Changing a minibinder against a Patescibacteria methionine--tRNA ligase

The target is methionine--tRNA ligase from the Patescibacteria group, possibly a single domain of the enzyme.

Target sequence: MVTHDDFKKIEIRVGEILSAERLEGSEKLLKLSVDLGEERPRQVIAGIAPFFLDPFVLVGKRCAFAANLEPRQILGEISEAMILAAASKQSLSLLEVGSAIPSGMLIR

Starting binder sequence: GPRLSSQAQAEALLQRIRNKVQEQEIYNAEIGLEEDVAAMKALLRRAEELGVGVDLEELLREVRDQPDARRYAERVIREWRAAQ

Here is the predicted structure of the unmutated complex.
Amino acid sequence: MVTHDDFKKIEIRVGEILSAERLEGSEKLLKLSVDLGEERPRQVIAGIAPFFLDPFVLVGKRCAFAANLEPRQILGEISEAMILAAASKQSLSLLEVGSAIPSGMLIR
Amino acid sequence: GPRLSSQAQAEALLQRIRNKVQEQEIYNAEIGLEEDVAAMKALLRRAEELGVGVDLEELLREVRDQPDARRYAERVIREWRAAQ
Repeated sequence: MVTHDDFKKIEIRVGEILSAERLEGSEKLLKLSVDLGEERPRQVIAGIAPFFLDPFVLVGKRCAFAANLEPRQILGEISEAMILAAASKQSLSLLEVGSAIPSGMLIR
Repeated sequence: GPRLSSQAQAEALLQRIRNKVQEQEIYNAEIGLEEDVAAMKALLRRAEELGVGVDLEELLREVRDQPDARRYAERVIREWRAAQ
């Protein structure tokens, strides 16, 4: 069981996917550019490529991102946030937020 | 495109194997993990069929400082060896 104070350490924010493409050399990874309400978009590397035959369908979606994780380097690319998803063996659903909520808003 | 030589096919297969280990160093590596393990075993089987030597210890050394990729490689190696 975690405390409310522990939960508050994670910053989950609304991000808009500005672009999405398959990472070269990988069957698993997408490279996303995400507007998190900051001066510049963040790059996000996500292991969701098998669930999106055409990654372009992601462009414009407003999703939940964990925004205060330590960056990771993956196949020579840097990932600066984690997209949140619910997954089974057969399917994946992103956690989407309606259009009235600005990019960068904290999800509590 | 053009048919790859035997050496070029071996090099491409080895690079694909390395990339599949390295791509596991993501935050949510558990998504699709069972399919990724199965795919790697299929690649190792194809390497055997082609007579291509895969240095499993080198694969592990290449990702020793990458916790999620290392864990994946260890599982693949363990299961592959157990099935021999």

Every structure and every verdict on binding here comes from computation, not experiment.

Step 1. The changes are Glu23Tyr/Gly32Leu. Glu23, in the binder's first helix, hydrogen-bonds to target Ser26 and the backbone of Glu27, and lies against Lys28 and Leu29. Binder Gly32, in the loop that follows, makes no lasting contact. The predicted hold on the target is far looser than for the starting design, which stays the baseline. No reliable bound arrangement emerges. Tyrosine may be too bulky for the glutamate's place, or the loop may need its flexible glycine; the pair cannot tell us which.

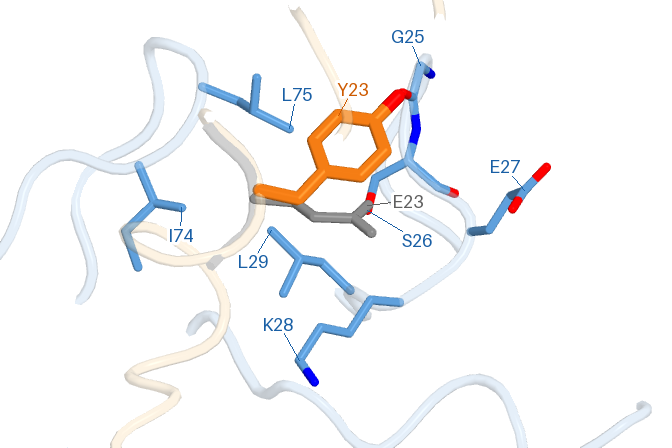
Glu23Tyr laid onto the baseline pose, with the old side chain in gray, the new one in orange and target residues, including Ser26, Glu27, Lys28 and Leu29, in blue. These views use one predicted model apiece and draw its polar contacts as dashes; the text counts only contacts that most of the models share.

Step 2. Glu23Ala cuts the same side chain back to a methyl group, removing the carboxylate that reaches the target's Ser26 and Glu27. Here predicted binding gets worse, and the baseline stands. Ala23 still touches target Leu29, but the hydrogen bonds and the contact with Lys28 are gone. The position probably needs both reach and a polar tip to engage this target loop.

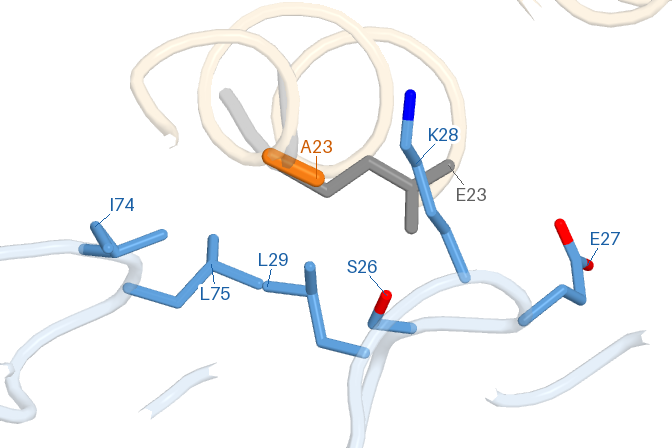
Glu23Ala beside target Ser26, Glu27, Lys28 and Leu29.

Step 3. Tyr27Gln moves us into the binder's loop, where Tyr27 rests against target Leu69, Arg72, Ala81 and Met82 and hydrogen-bonds to the backbone of Glu70. The computed effect on binding is detrimental, so the tyrosine stays. Gln27 keeps only Arg72 and Met82. A broad ring can cover this largely nonpolar patch while presenting a hydroxyl to the backbone, and a slim amide apparently cannot do both jobs.

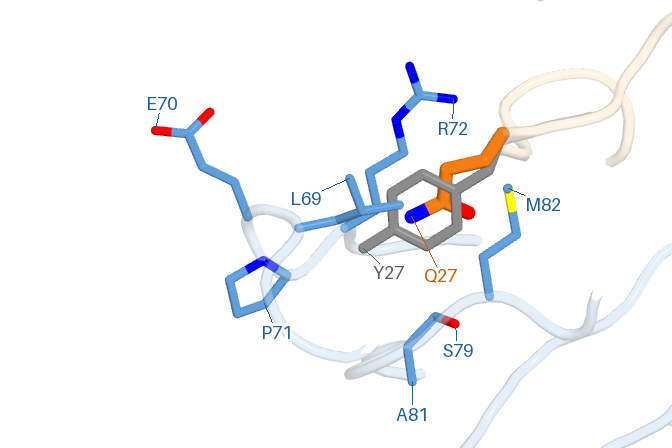
Tyr27Gln with target Leu69, Glu70, Arg72, Ala81 and Met82.

Step 4. Glu23Phe puts a purely hydrophobic ring where the glutamate hydrogen-bonds to the target's Ser26 and Glu27. Once it is made, the modelled interaction is severely undermined, and the change is dropped. The binder has no dependable placement on the target. Since this is worse than alanine, the ring probably adds crowding to the loss of hydrogen bonds. It also suggests that the tyrosine in step 1 could have been enough to explain that result.

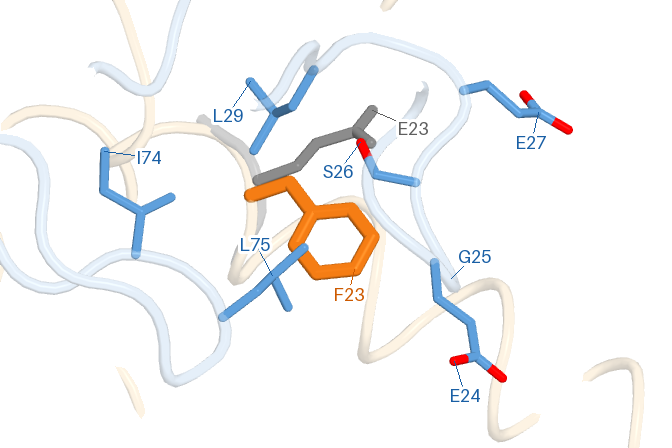
Glu23Phe superimposed on the baseline pose, near target Gly25, Ser26, Glu27 and Leu29.

Step 5. The changes are Gln24Thr/Tyr27Arg. Binder Gln24, in the first helix, only grazes target Lys28, while Tyr27 covers the patch around Leu69 and Met82. The expected grip on the target is much looser, and neither change is kept. There is no trustworthy complex to inspect. Arginine would remove the ring and bring a positive charge next to target Arg72, which makes it the likelier culprit, but threonine is a poor helix former and may contribute.

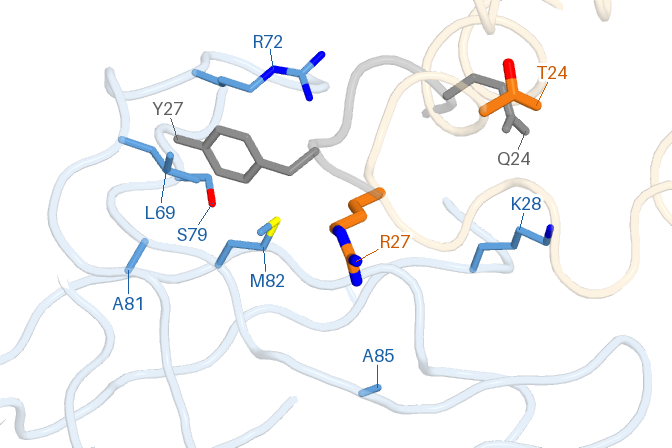
Gln24Thr/Tyr27Arg with target Lys28, Leu69, Arg72, Ala81 and Met82.

Step 6. Gln7Arg adds a positive charge early in the binder's first helix, where the glutamine has no persistent contact with the target. Predicted binding stays about where it was, and the baseline keeps Gln7. Arg7 finds no partner either, as one would expect for a position away from the interface.

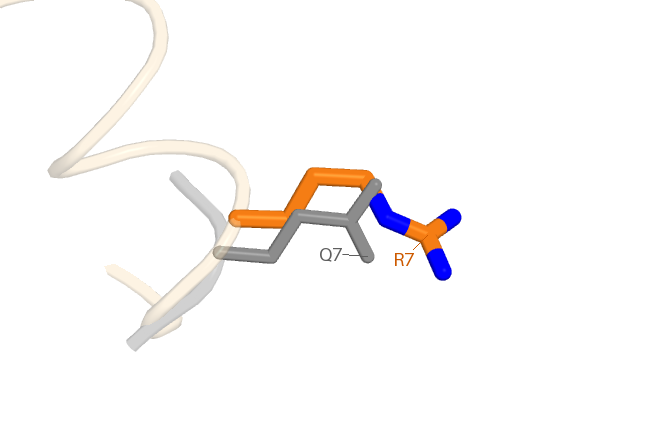
Gln7Arg, with no target residue close enough to be drawn.

Step 7. Glu23Arg reverses the charge of the binder residue that bonds to target Ser26 and lies along Lys28 and Leu29. The effect on predicted binding is strongly detrimental, leaving the baseline as it is. The model cannot place this variant with confidence. Arginine is longer than glutamate, offers hydrogen-bond donors in place of acceptors and would sit near the positive Lys28 of the target, so size, bonding and charge may all work against it.

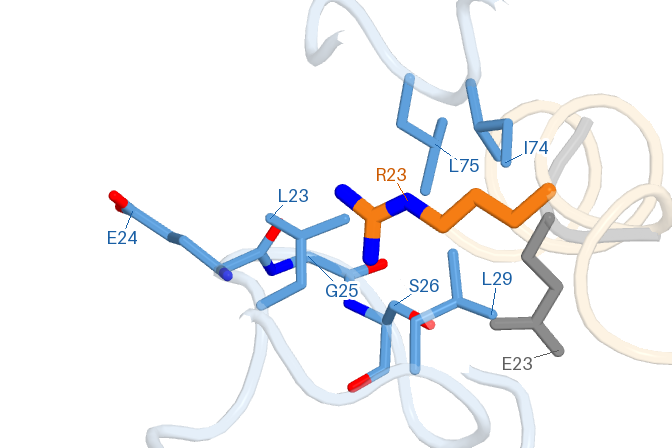
Glu23Arg overlaid on the baseline pose, near target Gly25, Ser26, Leu29 and Leu75.

Step 8. Arg16His/Glu23Ser alters the first helix at neighboring points of attachment: binder Arg16 forms a salt bridge with target Glu27, and Glu23 bonds to that residue's backbone and to Ser26. With both made, the computed interaction is badly weakened, and the pair is discarded. No convincing bound pose is found. Histidine is shorter than arginine and mostly uncharged, and serine lacks glutamate's reach, so the binder may lose its purchase on this target loop altogether. The damage cannot be divided between them.

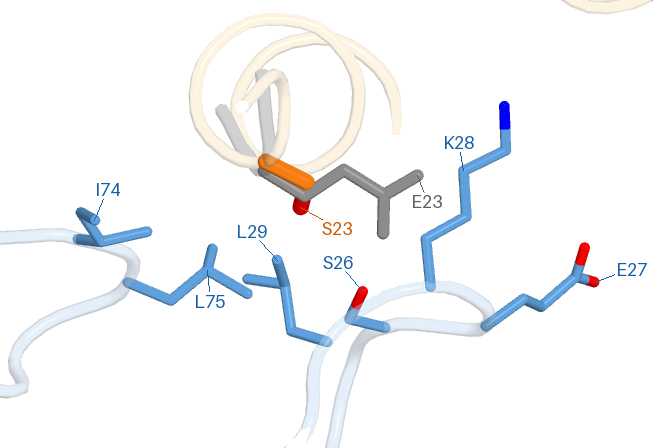
The Glu23Ser change with target Ser26, Glu27, Lys28 and Leu29.

Step 9. The changes are Glu23Asp/Ile26Leu, both chemically conservative. Glu23 holds the target's Ser26 loop, while binder Ile26, just past the helix, sits against target Leu29 and Ile74 and hydrogen-bonds through its backbone to Arg72. The modelled hold becomes far looser, so the baseline remains. Asp23 keeps Ser26, Lys28 and Leu29 but misses the Glu27 backbone. Leu26 keeps the isoleucine's contacts and adds Lys28, and binder Glu25 gains a salt bridge with target Arg72. These contacts hardly explain so large a drop. Aspartate's shorter reach or leucine's different branching might strain the fit.

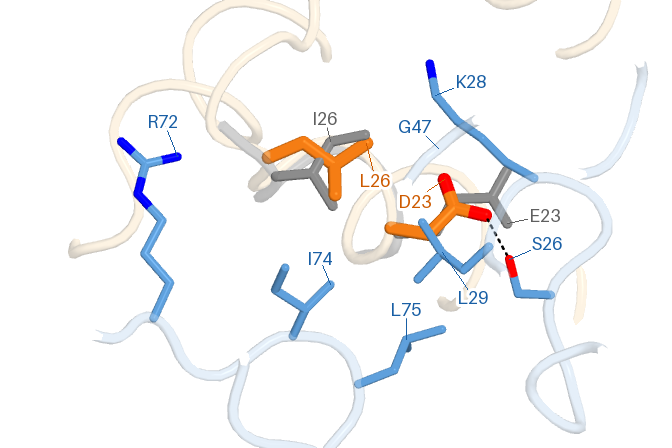
Glu23Asp/Ile26Leu among target Ser26, Lys28, Leu29, Arg72 and Ile74.

Step 10. Tyr27Asn puts a short amide in place of the ring that spans target Leu69, Arg72, Ala81 and Met82 and bonds to Glu70. Binding is predicted to get worse, and Tyr27 is retained. Asn27 hydrogen-bonds to Arg72 and touches Met82, and the salt bridge from binder Glu25 to Arg72 appears again. Leu69, Glu70 and Ala81 are lost, as they were with glutamine. New polar contacts at Arg72 seem to be poor compensation for the ring.

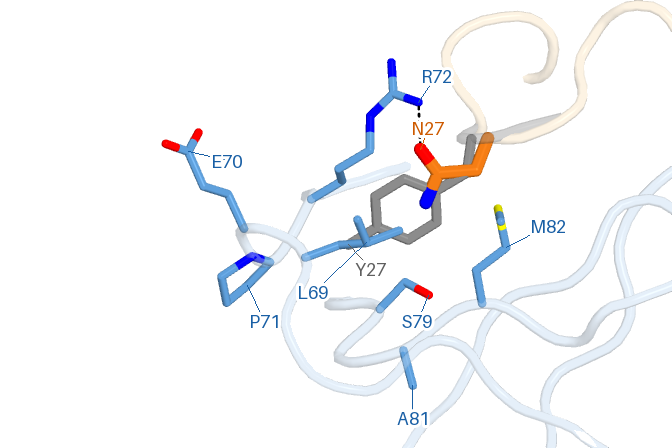
Tyr27Asn with target Leu69, Glu70, Arg72, Ala81 and Met82.

Step 11. Ile26Val removes one carbon from the binder side chain that lies against target Leu29 and Ile74. The predicted effect on binding is favorable, and this design becomes the baseline. Val26 keeps those contacts and the backbone bond to Arg72, and now also meets target Ala46 and Gly47. The backbone of binder Glu25 gains a hydrogen bond to Arg72 as well. A smaller residue touching more of the target suggests a shallow pocket, where valine keeps isoleucine's beta-branched shape but lets the loop settle closer.

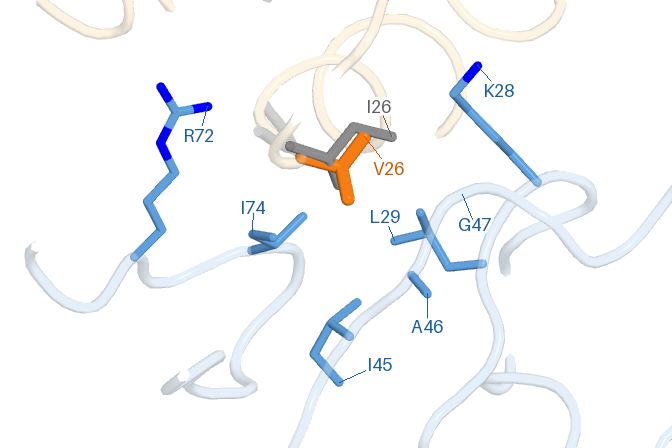
Ile26Val with target Leu29, Ala46, Gly47, Arg72 and Ile74.

Step 12. Val26Tyr/Tyr27Val swaps neighbors in the binder's loop: the valine in the pocket by target Leu29 and Ile74, and the tyrosine on the Leu69 and Met82 patch. After the swap, the modelled interaction is heavily undermined, and the baseline is unchanged. The binder shifts on the target. Tyr26 lies on Arg72 and Ile74 and makes a backbone-to-backbone hydrogen bond with Gly47, while Val27 touches only Lys28. Binder Ile31 picks up target Ser88, but Gln22 leaves target Leu75 and Glu23 loses its bonds to the target backbone. Although the composition is identical, each side chain is probably the wrong size for its new site.

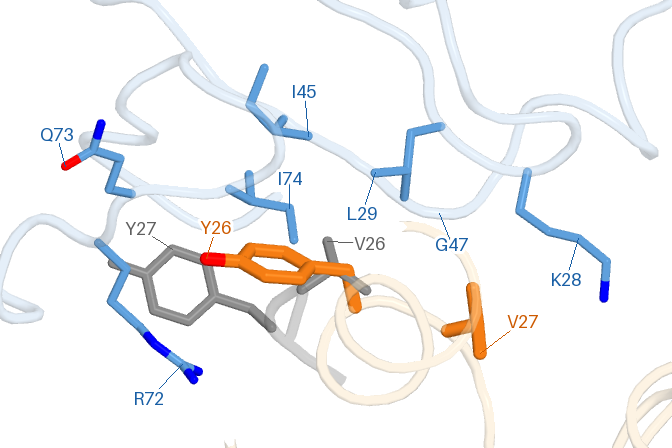
Val26Tyr/Tyr27Val with target Lys28, Leu29, Gly47, Arg72 and Ile74.

Step 13. The changes are Glu23Gln/Glu25Trp. In the current baseline, Glu23 bonds to target Ser26 and the backbones of Glu27 and Lys28, while Glu25, at the end of the helix, bonds to Arg72 through its own backbone. The computed hold is neither tighter nor looser, and the pair is not carried forward. Gln23 keeps Ser26 and the packing on Lys28 and Leu29, without the bonds to the backbone. Trp25 keeps its backbone bond and leans on Arg72 and Ile74, while binder Val26 loses target Gly47. Length and a polar tip may matter more than charge at position 23, though the tryptophan could be masking a cost.

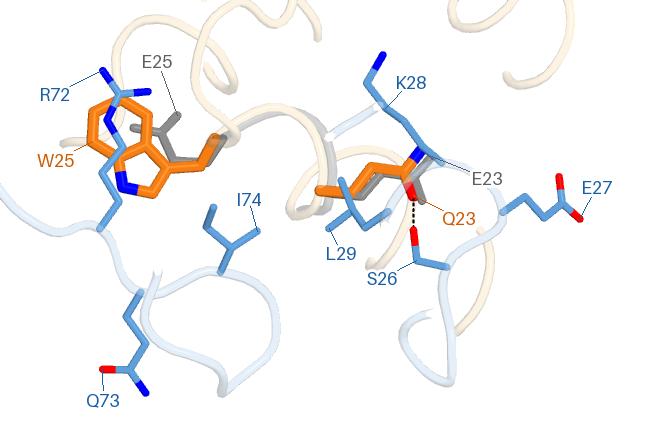
Glu23Gln/Glu25Trp with target Ser26, Lys28, Leu29, Arg72 and Ile74.

Step 14. Glu23Arg returns, now alongside Val26, again replacing the glutamate bonded into the target's Ser26 loop. Predicted binding gets much worse, and Glu23 stays. As in step 7, the complex cannot be modelled reliably. The improved fit at position 26 does not seem to offset a long, positive side chain beside target Lys28.

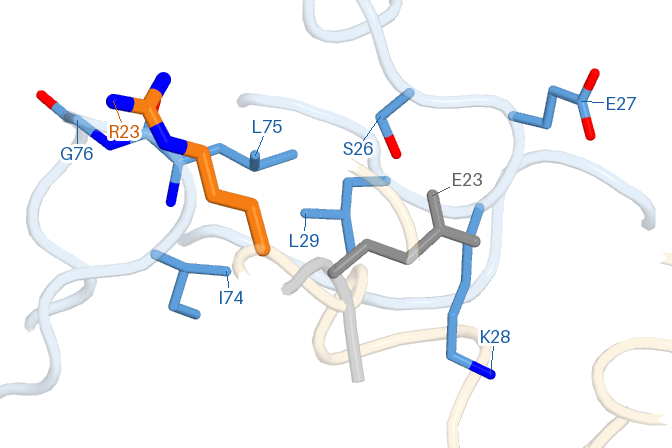
Glu23Arg set onto the baseline pose, beside target Ser26, Glu27, Lys28 and Leu29.

Step 15. The changes are Glu25Lys/Glu35Asp. Binder Glu25 contributes its backbone bond to target Arg72, and Glu35, in the second helix, only brushes target Lys89. The expected effect on binding is favorable, and both changes enter the baseline. Lys25 keeps the backbone bond and adds contact with Ile74, while Asp35 remains marginal. Elsewhere, binder Val26 reaches target Ile45, Asn28 meets Met82 and Asp36 packs against Lys28. In exchange, binder Lys20 loses a salt bridge with target Glu27, and Glu23 loses its bonds to the target backbone. Closer packing around the binder's loop may outweigh those polar losses, but neither change can be credited alone.

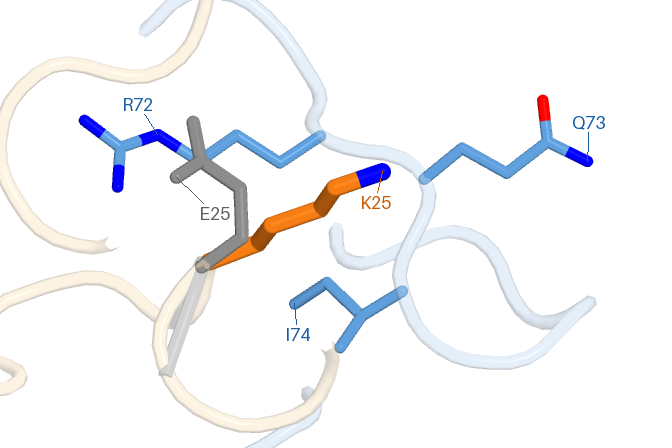
The Glu25Lys change with target Arg72, Gln73 and Ile74.

Step 16. Asn19Leu replaces a first-helix amide that hydrogen-bonds to the backbone of target Gly25 and rests on Leu75. With this change, the predicted interaction is undermined, and Asn19 is kept. Leu19 touches both residues but cannot make the hydrogen bond, and binder Asp36 loses its packing on target Lys28. Extra hydrophobicity apparently does not repay leaving that backbone group without its partner.

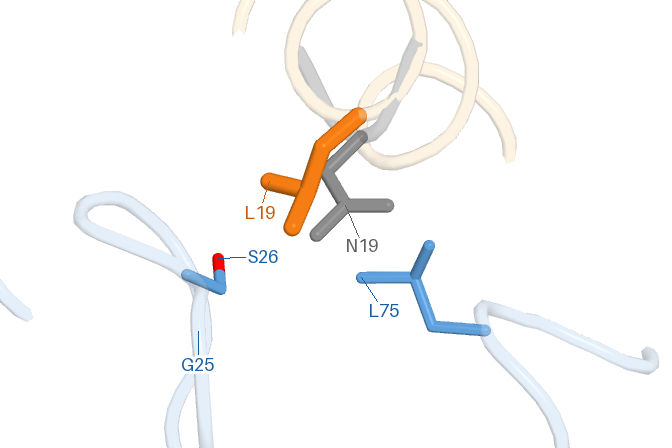
Asn19Leu with target Gly25, Ser26 and Leu75.

The best design overall is the one from step 15, carrying Glu25Lys/Ile26Val/Glu35Asp. It is predicted to bind better than the start, with a confidently modelled interface.

Final binder sequence: GPRLSSQAQAEALLQRIRNKVQEQKVYNAEIGLEDDVAAMKALLRRAEELGVGVDLEELLREVRDQPDARRYAERVIREWRAAQ

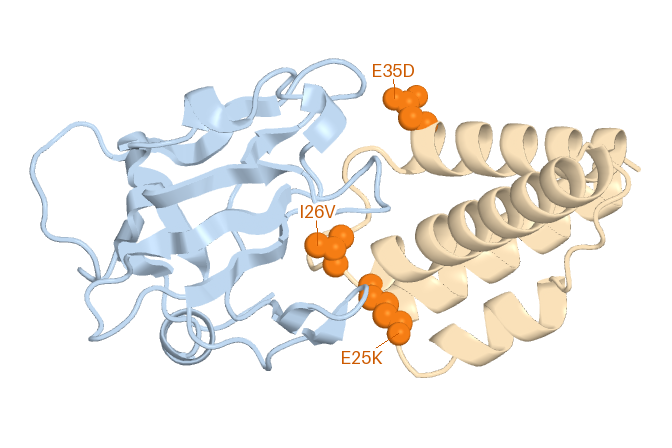
The whole final complex, with the target in pale blue, the binder in pale orange and the side chains that differ from the start as orange spheres.

The predictions favor a binder that pairs polar contacts from its first helix with close packing from the following loop. At binder position 23 they favor glutamate, or perhaps glutamine, to reach target Ser26 and lie along Lys28 and Leu29. Position 19 does better with an amide for the Gly25 backbone than with leucine. Position 26 prefers a small, beta-branched valine in the pocket of target Leu29, Ile45, Ala46, Gly47 and Ile74, and position 27 prefers tyrosine across Leu69, Arg72, Ala81 and Met82, bonded to Glu70. Position 25 looks more tolerant, since its hydrogen bond to Arg72 uses the backbone.

Other modelled anchors were never changed on their own: the salt bridges from binder Arg16 to target Glu27 and from binder Asp36 to target Lys28, binder Gln22 on target Leu75, and binder Ile31 against target Phe51, Ala87 and Leu92. The predictions argue against rings, arginine or short side chains at position 23, against giving up the ring at 27 and, less certainly, against anything larger than valine at 26.